# Substitutions in an antibody Fv against RlpA

The target was the bacterial endolytic peptidoglycan transglycosylase RlpA: MVAISRKFQFLTFSIMLAGCSSMPADVGGNWIGFTESGQASHYADRYQNKKTASGDLYRHNQKTAAHKDLPFGSNVKVTNINNGKSVTVKINDRGPFVKGRIIDLSKSAFSSIGNVSTGLLDVKIEVIR

The starting Fv, with heavy (HC) and light (LC) chains each numbered sequentially, was: VH: QVQLVQSGAEVKKPGSSVKVSCKASGYFFNYYAISWVRQAPGQGLEWIGGINPYLDVTNYNAKFQGRVTITVDKSTTTAYMELSSLRSEDTAVYFCARAPNHAGHYFADVWGQGTTVTVSS VL: DIQMTQSPSSLSASVGDRVTITCKASQSIDSYLAWYQQKPGKAPKFLIYADNKVASGVPDRFSGSGSGTDFTLTISSLQPEDFATYFCQQSDSSPLTFGQGTKLEIK

Predicted structure:
């Protein structure tokens, strides 16, 4: 009886782990269902056509947003908790870095769920894709 | 939590090179740029350059052009800054920092502890 | 390169004082200005971006104002932990440039 049989058992375990590893490892982990509550603001008019952190140009008429941690390309449902209106945005920028503020919305996204003149909305966000 | 940990202090001779490392943790490395900033003794802050690992774009302060190389290793979430042809005026503390971009506002929200580089004959 | 000039270069103040530090850019930088605090032997600490947006975790006594070329950092009621050097930084144009710093000392 030689110790060679123990090494064979390690190889058997390695083979069992090789299946279905086609999980999308580049999705930045599983953020689907992540929720956060806080304040939203919007981009000022002067930011039209400025490059965002993802390399996209900021456009007021696109449904986009900035978030500190969510992967670029995440689809996020933003609900105004005071009126129940929602909009879905794509994360393409970083920030905001202001206390209590969790997301900065494109002007069109903000205006679809609230009045731009208020400057801030109380929101809940949820990653849906 | 977001943390940047830099390599240790170095003593170098004029004409040599130094390579400083910056290990990032606590965030998705590819979604934030890394800036390098130095501070000579008793002096202010000087931007050296930065790298965006998502876009694979580097930018350098022209003052250092031809002497600096900034790179990343995404698999180890580590940034590097190599400065060559060292002179005594390159004696400084070298910082790496996470450099968010929000609508074109670049700033450094989280800083490494700094790496002292001393250049003396 | 855009030069950032801070004034004063140093000042002495007492706990409870209102302090203002100014930063002037050599050309318009719109609102592309950030402020940092640095204590001796430490890395800078981020305070403010976009001239007036106070970072999360920064006390409410810190505020920023200005636009174009002239910017001000205000500490409304100075605390013992606020004695440090303060830097402004522009991000309107490459290279990013910092002011020379304002050293705030205890009186």
């Amino acid at each position: 009886m030689v110790a060679i049989s123990r090494k064979f058992q390690f190889l058997t375990f390695s083979i069992m782990l090789a299946g279905c590893s086609s999980m999308p490892a580049d999705v930045g982990g599983n953020w689907i269902g992540f929720t956060e509550s806080g304040q939203a603001s919007h981009y000022a008019d002067r930011y039209q056509n400025k490059k965002t952190a993802s390399g996209d140009l900021y456009r007021h008429n696109q449904k986009t947003a900035a978030h500190k941690d969510l992967p670029f390309g995440s689809n996020v449902k933003v609900t105004n908790i005071n009126n129940g209106k929602s909009v879905t945005v794509k994360i393409n920028d970083r920030g905001p870095f202001v206390k209590g503020r969790i997301i900065d919305l494109s002007k069109s996204a903000f205006s679809s769920i609230g009045n731009v003149s208020t400057g801030l909305l109380d929101v809940k966000i949820e990653v849906i894709r | 939590q977001v943390q940047l940990v830099q390599s240790g202090a170095e003593v170098k001779k004029p004409g040599s090179s130094v390579k400083v490392s910056c290990k990032a943790s606590g965030y998705f490395f590819n979604y934030y740029a890394i800036s390098w900033v130095r501070q000579a003794p008793g002096q202010g802050l000087e931007w050296i350059g930065g790298i965006n690992p998502y876009l694979d774009v580097t930018n350098y302060n022209a003052k250092f052009q031809g002497r600096v190389t900034i790179t990343v290793d995404k698999s180890t979430t580590t940034a590097y800054m190599e400065l060559s042809s060292l002179r005594s005026e390159d004696t400084a503390v070298y910082f790496c920092a996470r450099a968010p971009n929000h609508a074109g506002h670049y700033f450094a929200d989280v800083w490494g502890q700094g790496t002292t580089v001393t250049v003396s004959s | 390169d855009i030069q950032m000039t801070q004034s004063p270069s140093s000042l002495s103040a007492s706990v409870g004082d209102r302090v203002t530090i100014t930063c002037k850019a050599s050309q318009s930088i719109d609102s592309y200005l950030a402020w940092y605090q640095q204590k001796p032997g430490k890395a800078p600490k981020f305070l403010i971006y976009a001239d007036n947006k106070v970072a999360s975790g920064v006390p409410d006594r810190f505020s920023g104002s200005g636009s174009g070329t002239d910017f001000t950092l205000t500490i409304s009621s100075l605390q013992p932990e606020d004695f440090a050097t303060y830097f402004c930084q522009q991000s309107d144009s490459s290279p990013l440039t910092f002011g020379q710093g304002t050293k705030l000392e205890i009186k």

All structures and binding outcomes in this document were predicted by computation, and none was measured.

## Round 1: HC A103F

HC A103, in CDR-H3, was replaced by phenylalanine. The alanine lay against target Y43 and Y47, and its backbone hydrogen-bonded to target D93. The predicted affinity of the variant came out far behind that of the starting design, which remained the template, the best design so far.

The phenylalanine kept both tyrosine contacts and reached target T52 and Y58, but the bond to D93 disappeared, as did a backbone bond between HC G104 and target K51. The large ring probably pushed the loop out of position.

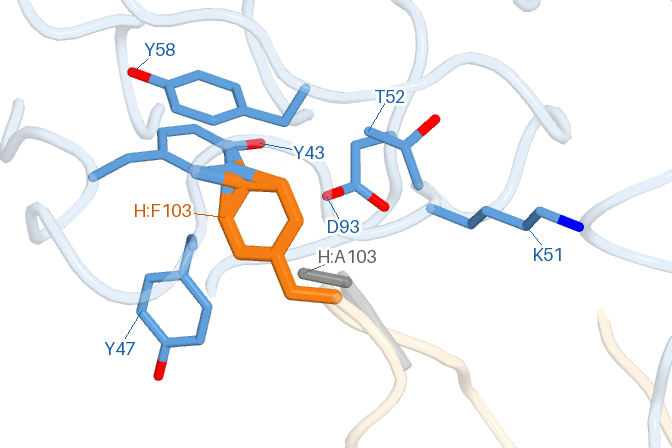
HC A103F near target Y43, Y47, K51 and D93, with the old side chain in gray overlaid on the new pose, the new one in orange and target residues in blue. Each close-up shows one of several predicted models, with close polar atoms joined by dashes; some don't hold up in repeat predictions, and the text doesn't count them.

## Round 2: HC Y32F/H102I

HC Y32, in CDR-H1, hydrogen-bonded to the backbone of target K68 and touched target K68, R94 and F97. HC H102, in CDR-H3, met target R94 and G95 and hydrogen-bonded to target D104. The binder bearing Y32F/H102I was predicted to underperform the template by a wide margin and was dropped.

No reliable complex emerged. Each substitution removed a hydrogen-bonding group, which may explain the loss, though their effects could not be separated.

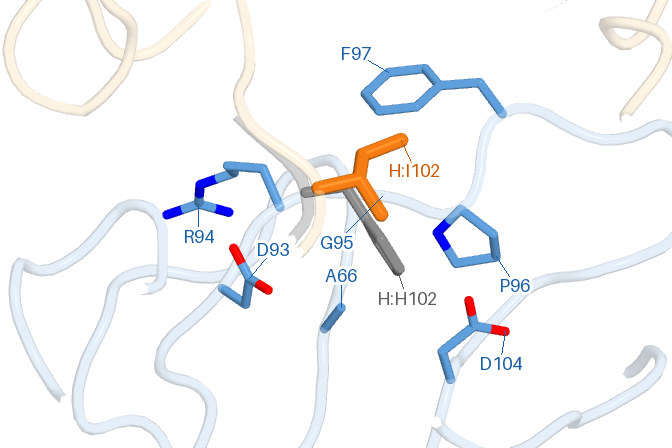
HC H102I, overlaid on the template's pose, near target R94, G95 and D104.

## Round 3: HC Y32F/LC Y32L

HC Y32F, which removed the hydroxyl beside target K68, was next paired with LC Y32L in CDR-L1, where the tyrosine only grazed target Y47 and K50. The variant was expected to bind more weakly than the template and was set aside.

The binder shifted. HC F32 retained only target R94, HC Y31 lost its own contact with R94, and LC L32 found no lasting partner. The hydroxyl may have anchored CDR-H1, although the LC substitution could also have contributed.

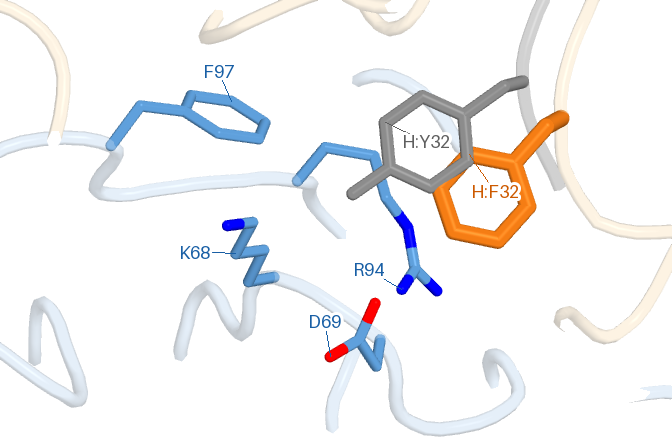
HC Y32F with target K68, D69, R94 and F97.

## Round 4: HC Y32D/N101Y

Aspartate replaced HC Y32, the ring against target K68, R94 and F97, while tyrosine replaced HC N101, a CDR-H3 residue resting on target A53. The prediction flagged affinity as down, so the template stood.

In an altered pose, HC D32 formed a salt bridge with target R94 but left K68 and F97, and HC Y101 stayed on A53. HC H102 gained contacts with target P96, F97 and the R94 backbone, while HC G104 lost its bond to target K51. The gains apparently did not repay the losses.

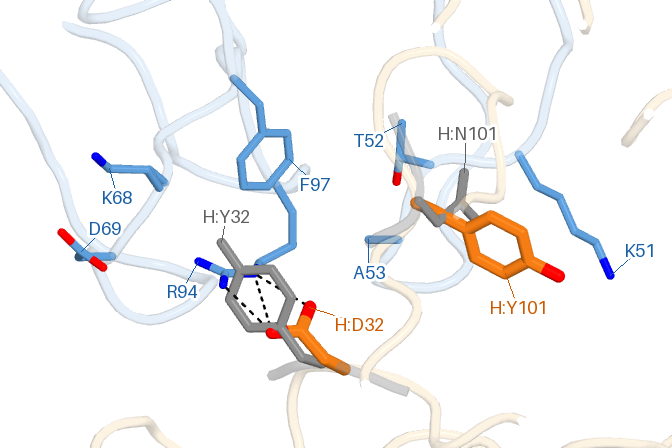
HC Y32D/N101Y with target A53, K68, R94 and F97.

## Round 5: HC N101S

HC N101, beside target A53, was shortened to serine. The variant's modelled binding paralleled the template's, and the substitution was not kept.

Serine touched A53 just as asparagine had. The amide had made no hydrogen bond to the target, so there was probably little to lose.

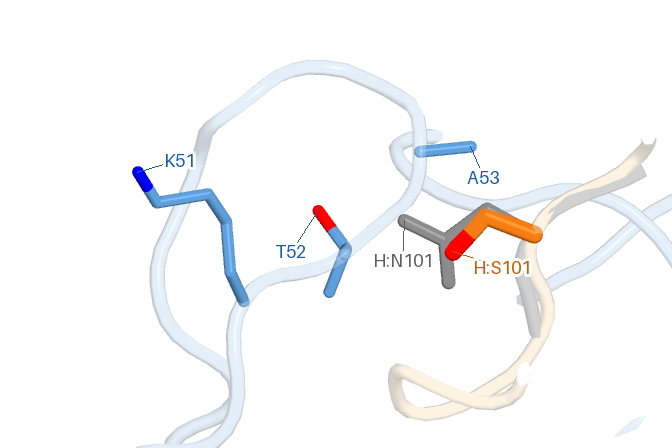
HC N101S with target K51, T52 and A53.

## Round 6: HC P100D

HC P100, in CDR-H3, sat against the ring of target F97 and was changed to aspartate. Set against the template, the variant's computed affinity came out far behind, and the proline stayed.

The binder could not be placed with confidence. A plausible cause was the cost of stripping water from a carboxylate to set it against a nonpolar ring.

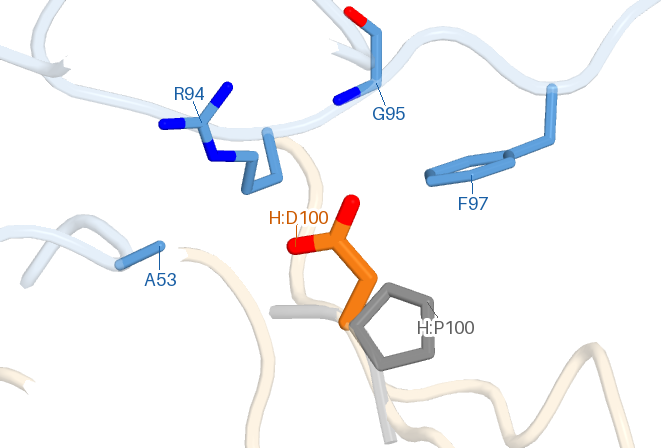
HC P100D, overlaid on the template's pose, near target R94, G95 and F97.

## Round 7: HC F28L

HC F28, in CDR-H1, touched only target G28 and was replaced by leucine. The binder bearing F28L outperformed the template in the prediction and became the new template.

Leucine settled against target W31 and P71, while HC Y31 lost its contact with target R94. Tryptophan and proline offer much more nonpolar surface than glycine, and the smaller, branched side chain seemed better shaped to reach them.

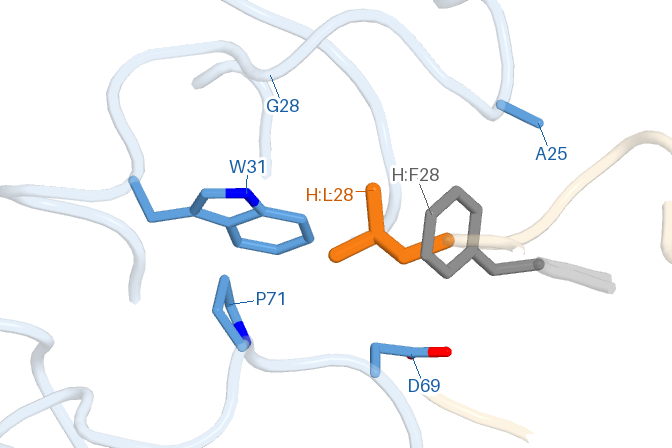
HC F28L with target G28, W31 and P71.

## Round 8: HC L28D/LC S31Y

HC L28, now on target W31 and P71, became aspartate. LC S31, a CDR-L1 residue hydrogen-bonded to target R46, became tyrosine. Much weaker binding than the template's was expected of this variant, and neither substitution was retained.

There was no dependable pose to inspect. A charge on a nonpolar patch, a bulky ring in place of a small hydrogen-bonding residue, or both could have been responsible.

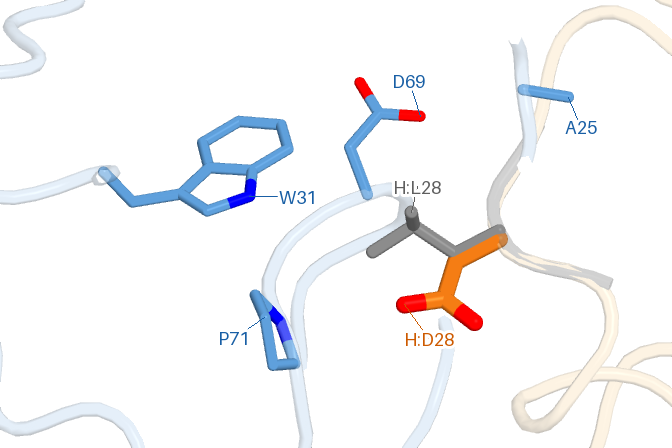
HC L28D, overlaid on the template's pose, near target W31 and P71.

## Round 9: HC Y54E/H102D

Acidic residues replaced HC Y54 and H102. The tyrosine, in CDR-H2, leaned on target S54 and F72. In this template the histidine touched target Y43, R94 and D104, hydrogen-bonding to D104 and the R94 backbone. Predicted affinity was flagged as sharply down, and the template was unchanged.

The binding geometry was left uncertain. An aspartate would presumably repel target D104, and a glutamate would be a poor partner for target F72.

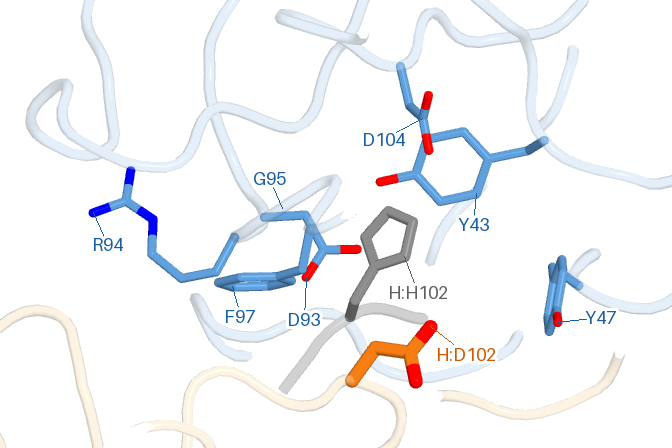
HC H102D, overlaid on the template's pose, near target Y43, R94 and D104.

## Round 10: LC S56M

Methionine replaced LC S56 in CDR-L2. The serine shared a backbone hydrogen bond with target F97 and also bonded to the backbone of target K99. The variant's computed binding matched the template's, so serine was kept.

The pose moved, but the F97 bond, which needed no particular side chain, survived. Methionine exchanged the K99 hydrogen bond for packing against that residue, apparently an even trade.

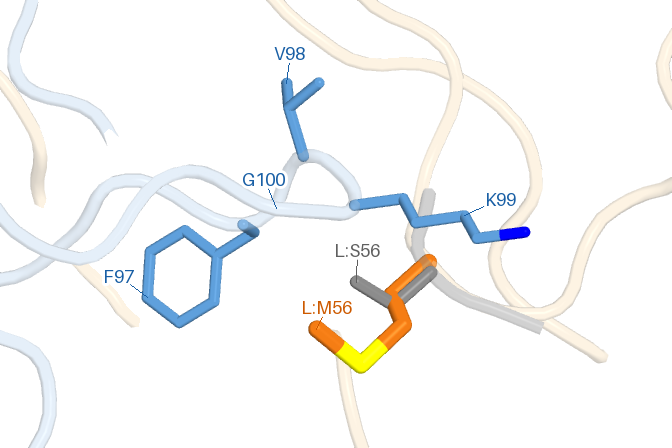
LC S56M with target F97, V98 and K99.

## Round 11: HC L28N/LC K53Y

Asparagine replaced HC L28 on target W31 and P71. Tyrosine replaced LC K53, a CDR-L2 residue that touched target V98 and sat near the like charge of target R101. The variant's predicted affinity fell far behind the template's, and it was discarded.

LC Y53 kept the V98 contact without the charge, but HC N28 had no stable hold on the target. LC Y49 also lost V98 and LC S56 its bond to target K99, while HC Y31 gained target R94 and HC H102 gained target F97. Lost nonpolar packing probably outweighed any relief of repulsion, though neither substitution was tested alone.

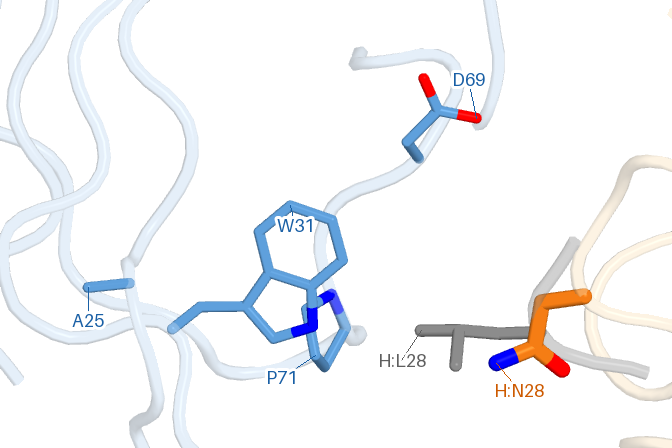
HC L28N with target W31, D69 and P71.

## Round 12: HC H102Q

HC H102, which lay against target Y43 and bonded to target D104 and the R94 backbone, was changed to glutamine. The binder bearing H102Q was predicted to underperform the template severely, and histidine stayed.

No trustworthy pose was obtained, but this single substitution showed how sensitive the position was. Glutamine can also form hydrogen bonds, so the site likely depended on the shape of the imidazole ring and the placement of its nitrogens.

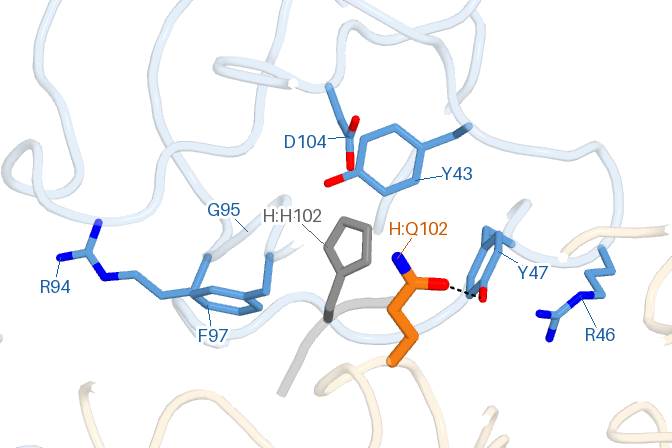
HC H102Q with target Y43, R94 and D104.

## Round 13: HC V57K/LC S31N

HC V57, in CDR-H2, had no consistent target contact and became lysine. LC S31, hydrogen-bonded to target R46, became asparagine. The variant was expected to bind more strongly than the template, and both substitutions were carried forward.

The binder repositioned, with LC N31 lying against R46 and hydrogen-bonding to target Y47. The longer polar side chain may have engaged this helix more fully. HC K57 made no regular contact either, but an indirect contribution could not be excluded.

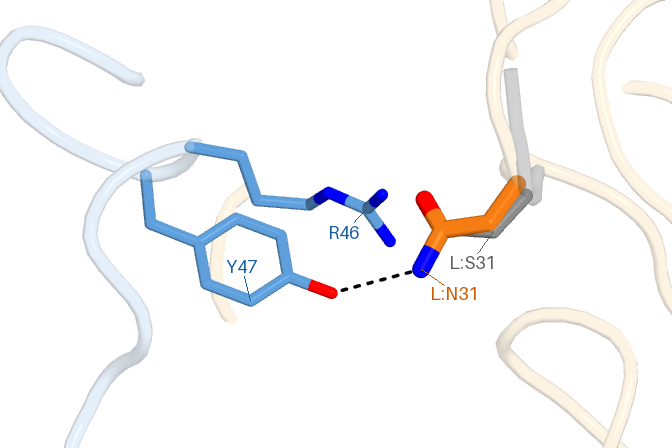
LC S31N with target R46 and Y47.

## Round 14: HC P100A/N101I

Two CDR-H3 neighbours changed together: HC P100, on target F97, to alanine, and HC N101, on target A53, to isoleucine. The prediction flagged affinity as up, making this variant the template.

Both contacts persisted. HC I101 added a backbone-to-backbone hydrogen bond with target R94, and HC H102 regained its bond to the R94 backbone, absent from the preceding template. LC S56 lost its bond to target K99. The pair may have let the loop's backbone fit the target more closely, though neither substitution could be credited alone.

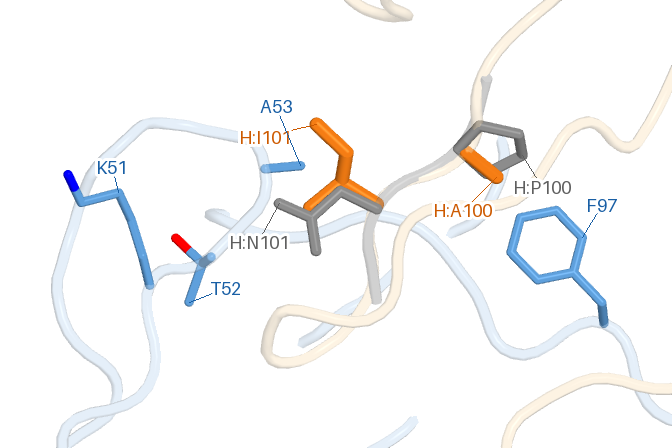
HC P100A/N101I with target T52, A53 and F97.

## Round 15: HC Y31F

HC Y31, in CDR-H1, rested on target P71 and F72 and was replaced by phenylalanine. The variant's modelled binding ran level with the template's, and tyrosine was retained.

Phenylalanine made the same contacts, suggesting that the ring did the work and the hydroxyl added little.

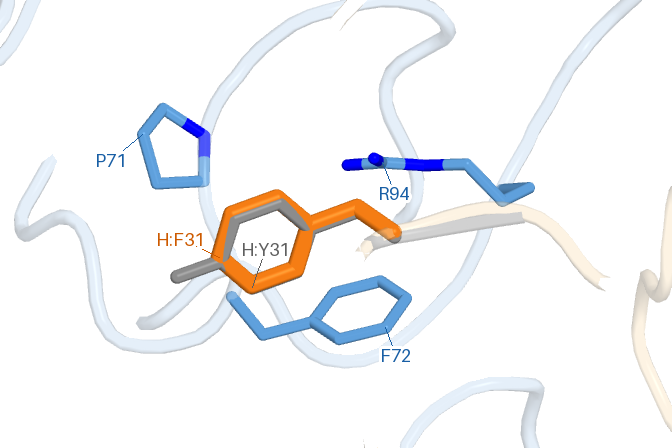
HC Y31F, with the template overlaid on the new pose, near target P71, F72 and R94.

## Round 16: HC Y31Q/LC A50V

Glutamine replaced the HC Y31 ring on target P71 and F72, and valine replaced LC A50, a CDR-L2 residue that just brushed target Y47. In computed affinity the variant came out behind the template and was not adopted.

HC Q31 kept P71 but swapped packing on F72 for a hydrogen bond to its backbone, and HC L28 lost target W31. LC V50 still hardly reached Y47. Reduced nonpolar contact along CDR-H1 seemed the likelier cause, although the valine was not tested separately.

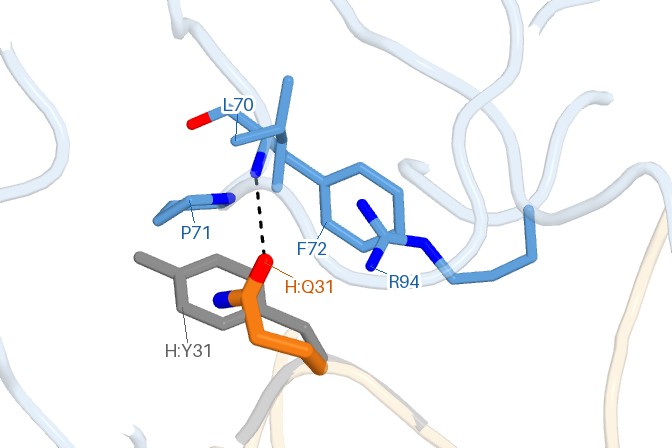
HC Y31Q with target L70, P71 and F72.

## Round 17: HC H102Y/LC Y49L

Tyrosine replaced HC H102, which touched target Y43 and bonded to target D104 and the R94 backbone. Leucine replaced the framework residue LC Y49, which lay against target F97 and V98 and bonded to the F97 backbone. The binder bearing both was predicted to underperform the template greatly and was rejected.

In a shifted pose, HC Y102 kept the D104 bond and packed more widely, reaching target A66, but lost the R94 backbone bond. LC L49 made no sustained contact. Either loss could have driven the result.

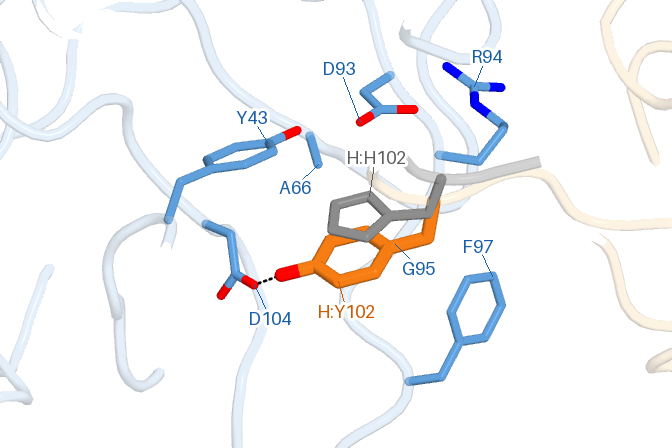
HC H102Y, with the template overlaid on the new pose, near target Y43, A66, R94 and D104.

## The resulting design

The best design was the template from round 14, carrying HC F28L/V57K/P100A/N101I and LC S31N. It was predicted to bind far better than the starting Fv, with a confidently modelled interface.

Its sequence was: VH: QVQLVQSGAEVKKPGSSVKVSCKASGYLFNYYAISWVRQAPGQGLEWIGGINPYLDKTNYNAKFQGRVTITVDKSTTTAYMELSSLRSEDTAVYFCARAAIHAGHYFADVWGQGTTVTVSS VL: DIQMTQSPSSLSASVGDRVTITCKASQSIDNYLAWYQQKPGKAPKFLIYADNKVASGVPDRFSGSGSGTDFTLTISSLQPEDFATYFCQQSDSSPLTFGQGTKLEIK

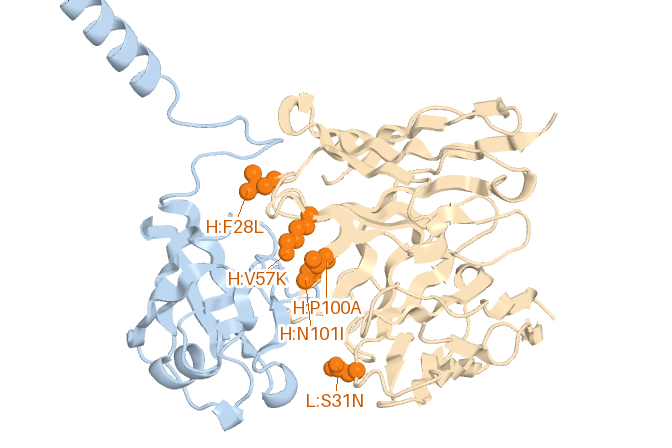
The whole final complex, with the target in pale blue, the binder in pale orange and the side chains that differ from the start as orange spheres.

## What the predictions favored

CDR-H3 formed the center of the modelled interface. The predictions favored histidine at HC 102, bonded to target D104 and the R94 backbone, and a small residue at HC 103 that preserved the loop's backbone bonds to target D93 and K51. Nonpolar HC A100 and I101 together suited target F97 and A53.

Around this center, the predictions favored leucine at HC 28 for target W31 and P71, and an aromatic ring at HC 31 for target P71 and F72. Paired substitutions gave less direct support for keeping tyrosine at HC 32, HC 54 and LC 49, and for asparagine at LC 31, beside target R46 and Y47, together with lysine at HC 57. LC 56, held by its backbone to target F97, accepted serine or methionine.

The predictions disfavored bulk at HC 103, an acid at HC 100, and every variant that replaced HC H102 or put a polar residue at HC 28. Extra side-chain packing was no guarantee of better predicted binding, particularly when CDR-H3 gave up backbone hydrogen bonds in exchange.